Side-chain changes in a minibinder against a RelE/ParE family toxin

The starting design was a 66-residue minibinder with three helices, draped across a type II toxin-antitoxin system RelE/ParE family toxin from Oxalobacteraceae.

Target sequence: MNIIWTNAARDDVLEIRAYLKRYQSPAFVKKVTEQIRDEAGSLKDWPSKGTYVPELEELQLDQYRELLAGQHRIIFERASEAFYIHIVCHTSRDLEALLRRRLLADA

Starting binder: MKKEPGQSEEEFARDRAELNALVADQSKGLPTEAESRALQERLLGNVLERMKTHPHWSRVLAPVFQ

A model of the two together, with the target as the first chain:
């Protein structure tokens, strides 16, 4: 199955990279980027990988799962034809607040 | 130092191109703007629909409900 990165997920990674570039070496930024890419890419070989997203499991939305790449959560959707990468956020981020912000900004 | 609009835009564009190239292998390309918007709207719509019957989430998102 293909792994498709939504614009929102790519923007998330760009935001992470911009933050890291303020405080970390270019080598570290590259390492984190590759960890995220490689972990998402592993779904090609292990399509049953990933755990339920606790915040979304409460809502019985079990088509959404997450992977852990270092300090970052990768939230993806298992669809019939592809895996869609929706959100990448640091494990310290409040996912409920992130979703609230996106719902309010959908105008 | 920051808010150099031209320089900031150039850095952003370069970084975006680099990231897009890095992830395009996995997907045989990138979704269109419309496809990506539809995917995000599906996620947020699913979340919103389920929240209407869930007390915790409905309070968090009260400003969104009309």
């Amino acid at each position: 199955m293909n792994i498709i990165w939504t614009n929102a997920a790519r923007d998330d990674v760009l935001e992470i990279r911009a933050y890291l570039k303020r405080y970390q070496s270019p080598a570290f930024v590259k390492k984190v980027t590759e960890q995220i890419r490689d972990e998402a890419g592993s779904l090609k070989d292990w399509p049953s990988k990933g755990t339920y997203v606790p915040e979304l499991e409460e809502l019985q939305l079990d088509q959404y799962r997450e992977l852990l790449a270092g300090q970052h959560r990768i939230i993806f959707e298992r669809a019939s034809e592809a895996f869609y990468i929706h959100i990448v956020c640091h494990t310290s981020r409040d996912l409920e607040a992130l979703l609230r912000r996106r719902l309010l900004a959908d105008a | 130092m920051k808010k150099e609009p031209g320089q900031s835009e150039e850095e952003f564009a370069r970084d975006r191109a680099e990231l897009n190239a890095l992830v395009a292998d996995q997907s045989k390309g990138l979704p269109t703007e419309a496809e990506s918007r539809a995917l995000q709207e599906r996620l947020l719509g699913n979340v919103l629909e389920r929240m209407k019957t869930h007390p915790h989430w409905s309070r968090v998102l009260a400003p969104v409900f009309q």

The binder's first helix lay along the target helix bearing Arg10, Leu14 and Arg17, and the following loop crossed the target strand at Ile4 and Trp5. Its second helix ran from target Asn7 past Tyr84 and Tyr64 to Leu59, while its third rested against target Glu96 through Leu104.

All structures and outcomes here were computed, so each verdict reflects a prediction about the interface and no laboratory measurement. Each step was made on the running best, initially the starting design, and its substitutions were kept only if they improved on it.

Step 1 made Leu44→Tyr in the second helix, where leucine leaned on target Arg102 and Leu103. The model rated the variant about as likely to bind as the start. Tyrosine kept both contacts, reached target Leu99 and hydrogen-bonded to Arg102, suggesting room for a ring but little need for one.

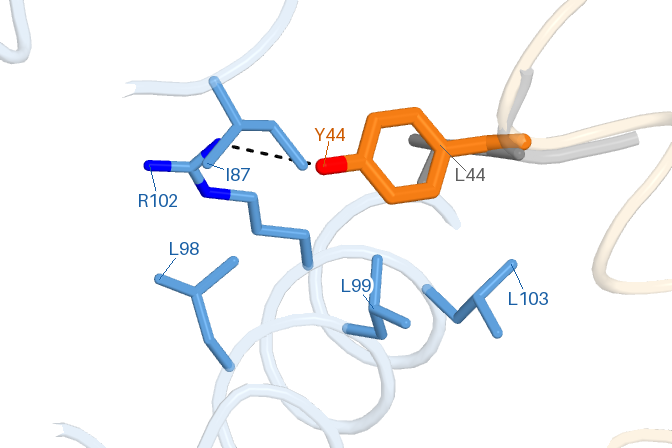
Leu44→Tyr near target Leu99, Arg102 and Leu103, with the old side chain gray, the new one orange and target residues blue. In every panel, a dashed line is a polar contact in that particular model; only those that persist from model to model count as bonds in the text.

In step 2, His54→Asn changed a loop residue lying against target Glu58 and Leu59. The predicted chance of binding held steady. Asparagine stayed against Leu59 and hydrogen-bonded to the Glu58 backbone, apparently a fair exchange for the ring.

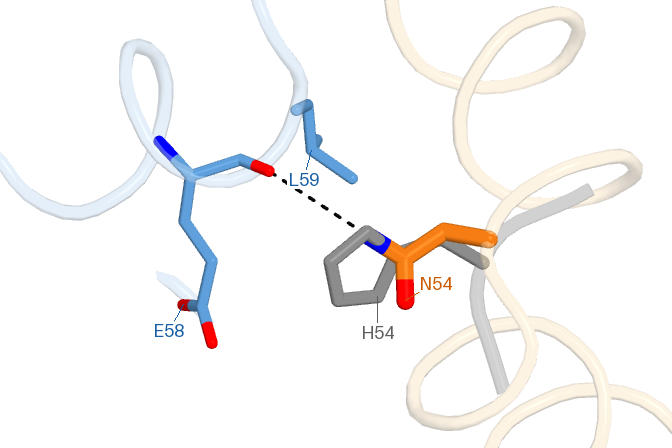
His54→Asn beside target Glu58 and Leu59.

Step 3, Arg42→Asn, replaced a second-helix residue that formed a salt bridge with target Glu77. By the model, binding was about equally likely. The shorter, neutral asparagine only grazed target Tyr64, so the bridge probably contributed little.

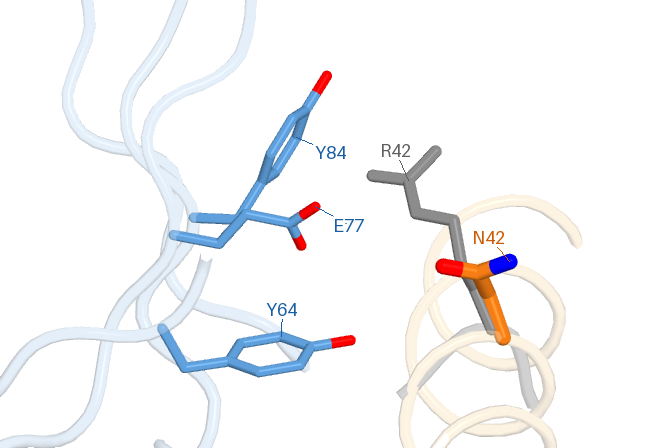
Arg42→Asn with target Tyr64, Glu77 and Tyr84.

Step 4 was Trp57→Glu in the third helix. Tryptophan touched target Glu55, Leu59, Glu96 and Leu99 and hydrogen-bonded to Glu58. The modelled likelihood of binding hardly moved. Glutamate found no lasting partner, and binder Arg50 and His54 also lost contacts. The contacts do not explain why so much could be given up.

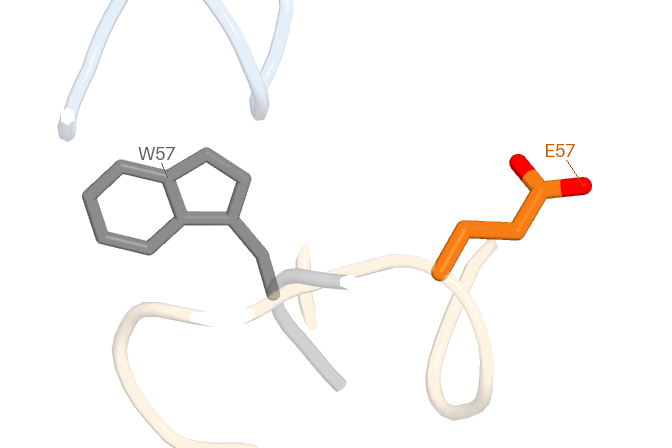
Trp57→Glu, with the old binder overlaid on the new pose and no target residue near enough to draw.

Met1→Ser, in step 5, altered the binder's N-terminus, where methionine had no stable contact with the target. This design was more likely to bind, by the model, and became the running best. Serine made only glancing contact with target Asp11. A small hydroxyl group may suit that acidic neighbor, though so faint a contact is a thin explanation.

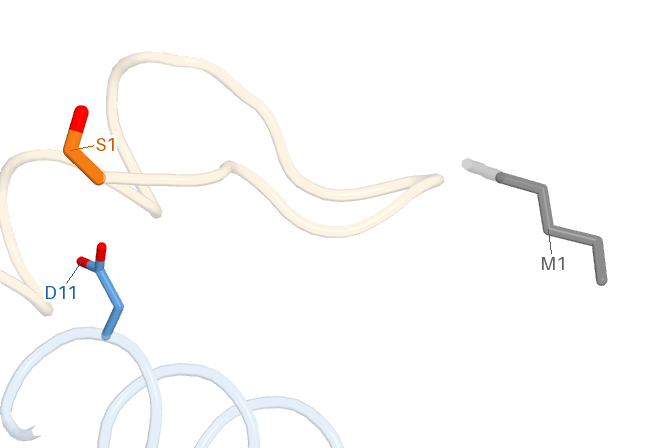
Met1→Ser near target Asp11, with the old binder overlaid on the new pose.

With Ser1 in place, step 6 tried His54→Gln at the loop position against target Glu58 and Leu59. The model found binding about as likely as before. Glutamine merely brushed both residues, and binder His56 lost its hydrogen bond to target Glu96, hinting that a close fit here mattered little.

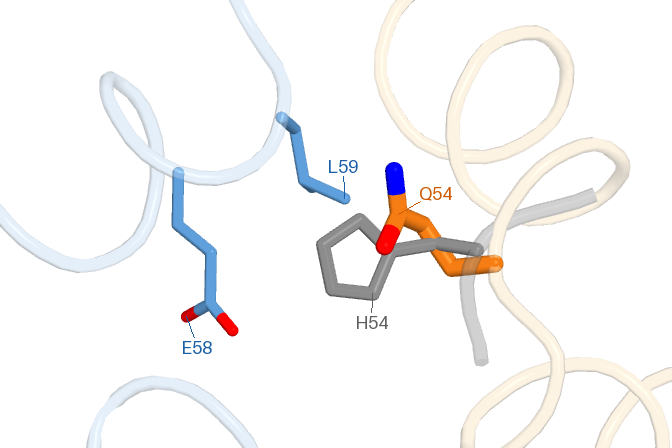
His54→Gln beside target Glu58 and Leu59.

Step 7 made Val64→Leu in the third helix, where valine sat against target Leu104. Predicted binding was essentially unchanged. Leucine met the same residue, so its extra carbon seemed to add nothing to an existing hydrophobic contact.

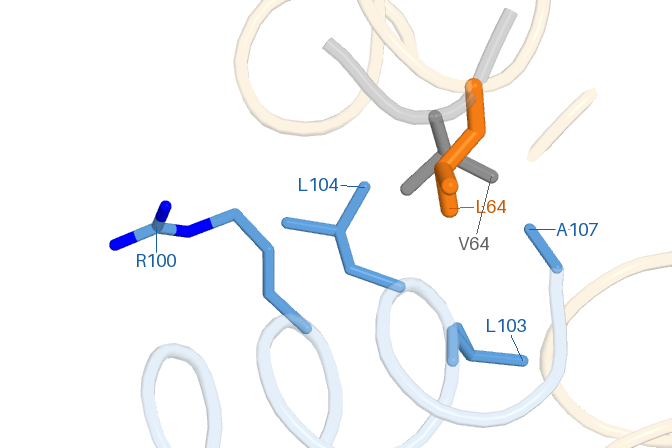
Val64→Leu near target Arg100, Leu103 and Leu104.

In step 8, His54→Lys put a positive charge where histidine touched target Glu58 and Leu59. The variant was about as likely to bind as the running best, by the model. Lysine skimmed both without forming a salt bridge, and binder Glu33 lost its hydrogen bond to target Asn7. Position 54 appeared indifferent among the polar side chains tried.

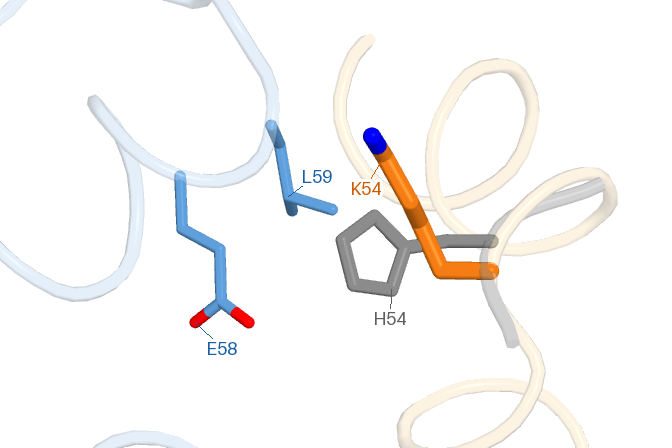
His54→Lys beside target Glu58 and Leu59.

Step 9, Ser36→Gln, lengthened a second-helix residue that nestled against target Asn7 and hydrogen-bonded to its backbone. The model judged this design less likely to bind. Glutamine kept the bond but lost the close fit, while binder Leu30, Leu39 and Leu43 lost contact with target Arg10, Thr6 and Ile87, respectively. The longer side chain probably pushed its neighbors away from the surface.

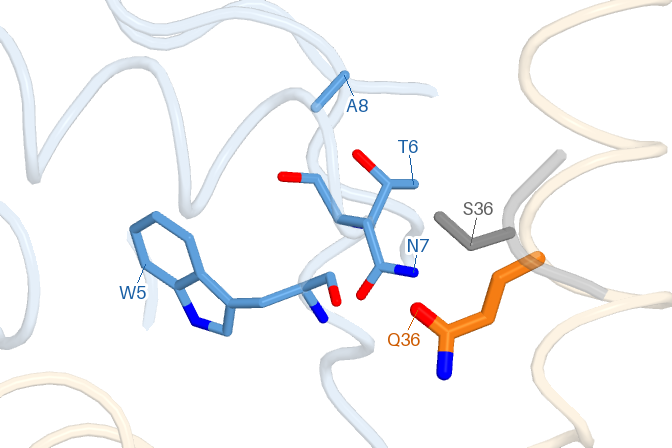
Ser36→Gln against target Trp5, Thr6, Asn7 and Ala8.

Step 10 made Gln26→Leu at the end of the first helix. Through its side chain and backbone, glutamine hydrogen-bonded to target Ile3, Trp5, Arg37 and Lys44. The computed chance of binding stayed about level. Leucine lay against target Trp5, Arg10, Val13 and Arg37, and contacts shifted along the binder's first helix. Nonpolar contact may have made up for the lost bonds.

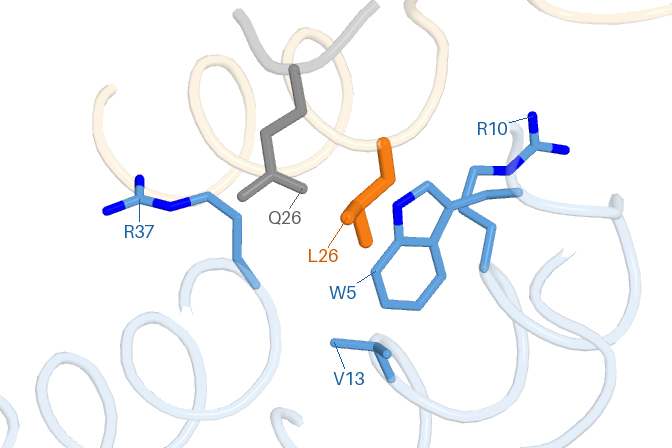
Gln26→Leu among target Trp5, Arg10, Val13 and Arg37, with the old binder overlaid on the new pose.

Step 11 combined Glu4→Tyr + Leu39→Ala + Gln40→Thr. In the binder's opening loop, Glu4 touched target Ala18 and the like-charged Glu15. In its second helix, Leu39 met target Thr6 and Tyr84, and Gln40 grazed target Ala8. The combination was more likely to bind, by the model, and all three substitutions were carried forward.

Tyr4 rested against target Ala18 and Arg22, hydrogen-bonding to the latter. Ala39 retained contact with target Tyr84, and Thr40 lightly touched target Thr6, Ala8 and His86. Relief of charge repulsion at position 4 is a plausible reason, but no substitution was tested alone.

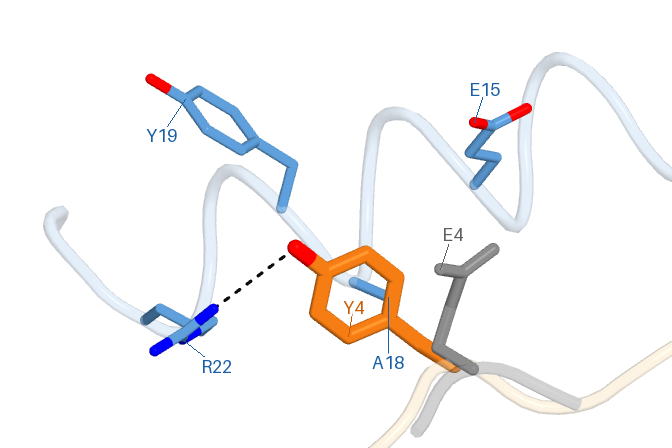
Glu4→Tyr near target Glu15, Ala18, Tyr19 and Arg22.

Glu33→Asp, in step 12, shortened a second-helix acid that hydrogen-bonded to target Asn7. The model saw little difference in the likelihood of binding. Aspartate bonded to the same residue, so either length apparently brought a carboxylate within reach.

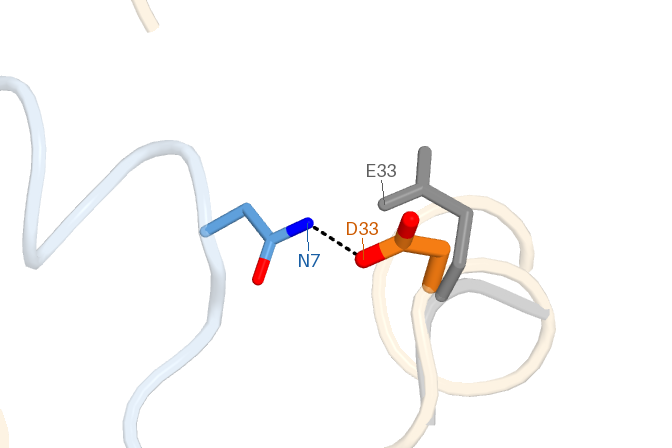
Glu33→Asp beside target Asn7.

Step 13 joined Arg16→Lys + Gln26→Ile + Val47→Leu. Binder Arg16 lay on target Leu14, Gln26 held its hydrogen-bond network around target Trp5 and Arg37, and Val47 loosely faced target Leu56, Leu59, Leu61 and Leu103. Binding was predicted to be about as likely as before. Lysine kept the Leu14 contact, isoleucine retained contact with Arg37 and a backbone bond to target Lys44, and leucine settled against Leu56. Small gains and losses may have cancelled.

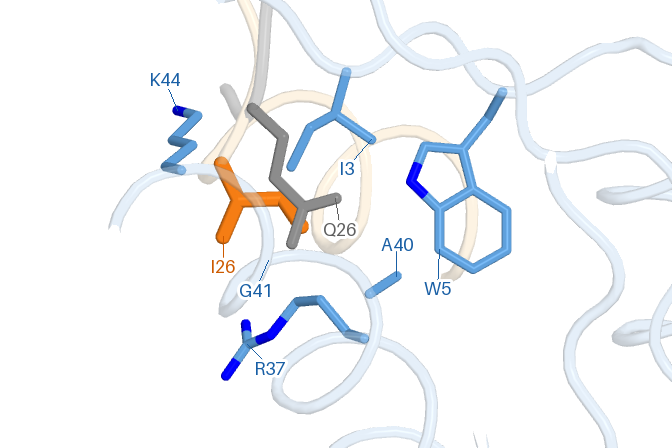
Gln26→Ile among target Ile3, Trp5, Arg37 and Lys44.

Step 14 brought Ala13→Glu + Glu41→Asp + Asn46→Asp. On the binder, Ala13 had no regular partner, Glu41 sat near the like-charged target Asp106, and Asn46 touched target Leu61 and hydrogen-bonded to target Tyr64. The design was roughly as likely to bind, by the model. Position 13 remained free, and Asp46 added a hydrogen bond to target Gln63 and closer contact with Tyr64. Asp41 still faced Asp106, so any repulsion presumably persisted.

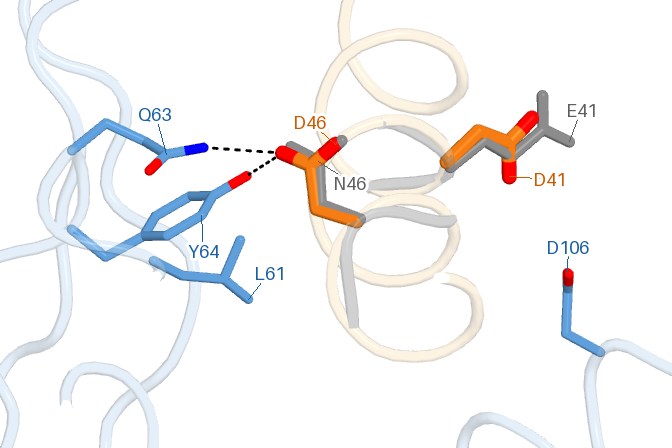
Asn46→Asp and Glu41→Asp with target Leu61, Gln63, Tyr64 and Asp106.

Step 15 combined Leu19→Tyr + Ser27→Glu + Arg42→Trp. In the first helix, Leu19 sat among target Arg10, Val13 and Leu14. The loop's Ser27 touched target Asn2, and binder Arg42 now just brushed target Tyr64 and Tyr84. The model rated this variant far less likely to bind.

Tyr19 left Leu14 and reached target Trp5 and Thr33. Glu27 formed a salt bridge with target Arg10 and bonded to the Trp5 backbone, while Trp42 hydrogen-bonded to target Glu77. However, binder Leu30 and Pro31 lost their respective holds on Arg10 and Trp5. The added bulk may have disturbed that loop, though no single substitution can be blamed.

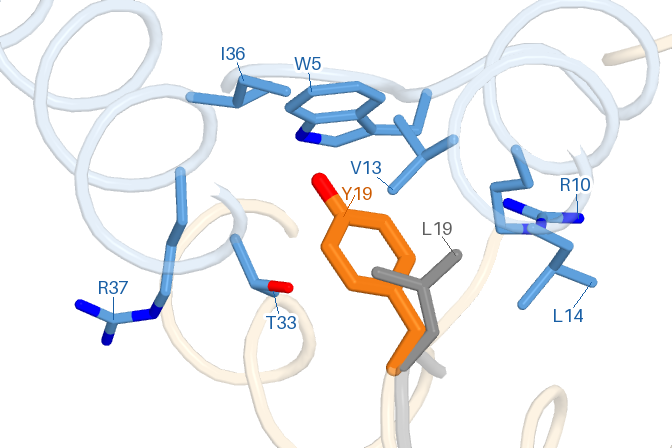
Leu19→Tyr among target Trp5, Arg10, Val13, Leu14 and Thr33.

In step 16, Met51→Ala trimmed a second-helix side chain that touched target Leu59, Arg100 and Leu103. By the model, the result was more likely to bind, and it became the running best. Alanine scarcely reached Leu59, but binder Arg50 gained a hydrogen bond to that residue's backbone. Farther away, binder Tyr4 traded its contact with target Arg22 for Leu14 and the Asp11 backbone. Removing bulk may have let the binder settle more comfortably.

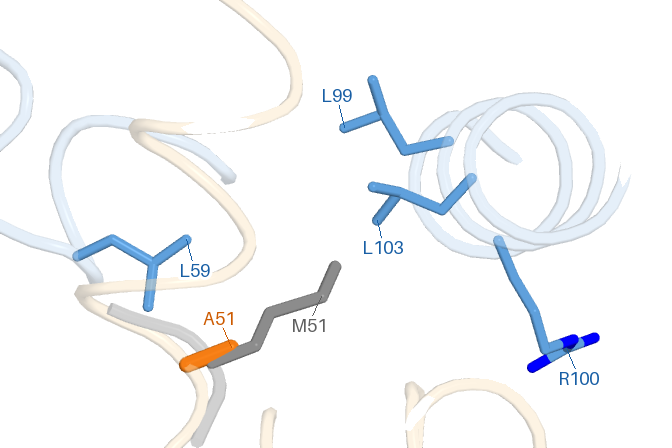
Met51→Ala near target Leu59, Leu99, Arg100 and Leu103.

Step 17 made Asp15→Leu in the first helix. Aspartate lay against target Leu14 and Arg17 and formed salt bridges with target Arg17 and Lys21. Binding became less likely in the prediction. Leucine made only faint contact with all three, and binder Ser1 lost a hydrogen bond it had by then formed with target Asp11. Binder Glu11 picked up a bridge to Lys21, but that apparently could not replace an acid serving both basic residues.

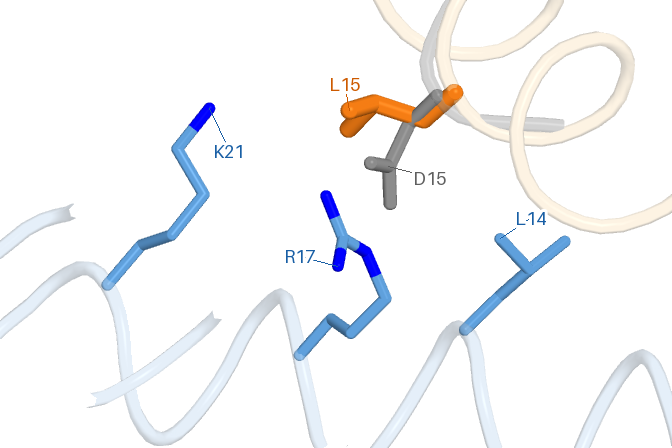
Asp15→Leu facing target Leu14, Arg17 and Lys21.

Step 18 tried Val23→Glu + Ser27→Trp + Pro31→Tyr. Valine, in the first helix, touched target Trp5 and Arg10. In the following loop, serine met target Asn2, and proline covered target Ile4 and Trp5. This design was far less likely to bind, by the model.

Glu23 had no steady partner, Trp27 lay against target Trp5 and Arg37, and Tyr31 kept proline's contacts while hydrogen-bonding to target Asn7. Binder Ser1 and Phe12 lost contact with target Asp11 and Leu14, respectively. Placing a charge at a nonpolar contact, crowding the loop and removing a rigid proline could each have contributed.

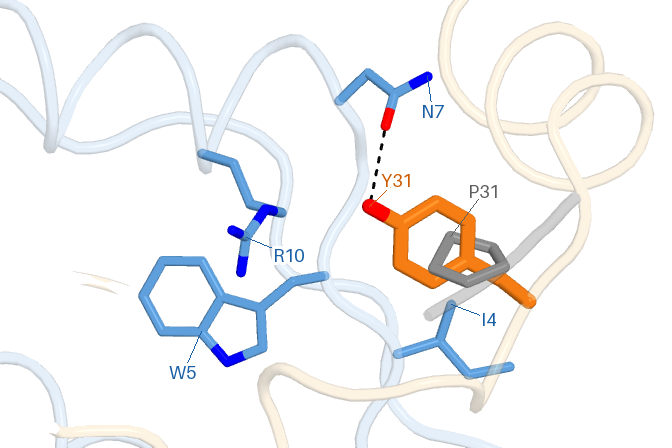
Pro31→Tyr near target Ile4, Trp5, Asn7 and Arg10.

The best design overall came from step 16 and carried Met1→Ser + Glu4→Tyr + Leu39→Ala + Gln40→Thr + Met51→Ala. The model found it far more likely to bind than the start and was confident in its interface.

Final binder: SKKYPGQSEEEFARDRAELNALVADQSKGLPTEAESRAATERLLGNVLERAKTHPHWSRVLAPVFQ

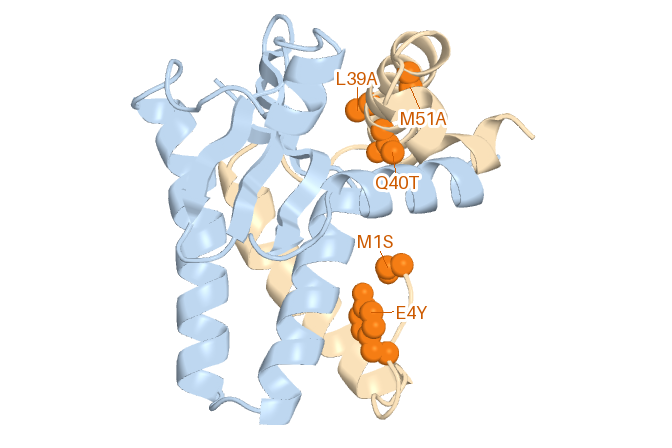
The final complex, with the target pale blue, the binder pale orange and side chains that differ from the start as orange spheres.

Against this target, the predictions favored an acid at binder position 15, facing target Arg17 and Lys21, and a small serine at 36, close against target Asn7. They also favored keeping the compact nonpolar set of binder Leu19, Val23 and Pro31 around target Trp5 and Arg10, with a small residue at 27, although that evidence came only from combined substitutions. Serine was preferred to methionine at 1, and alanine to methionine at 51. Tyrosine in place of an acid at 4, near target Glu15, was favored together with binder Ala39 and Thr40.

Binder positions 26, 33, 42, 44, 54, 57 and 64 tolerated the single substitutions tried, even where the original contacts looked extensive. The changes to avoid, by the model, were removing the charge at 15, lengthening the side chain at 36, and crowding the target's Trp5 and Arg10 region with bulky or charged residues.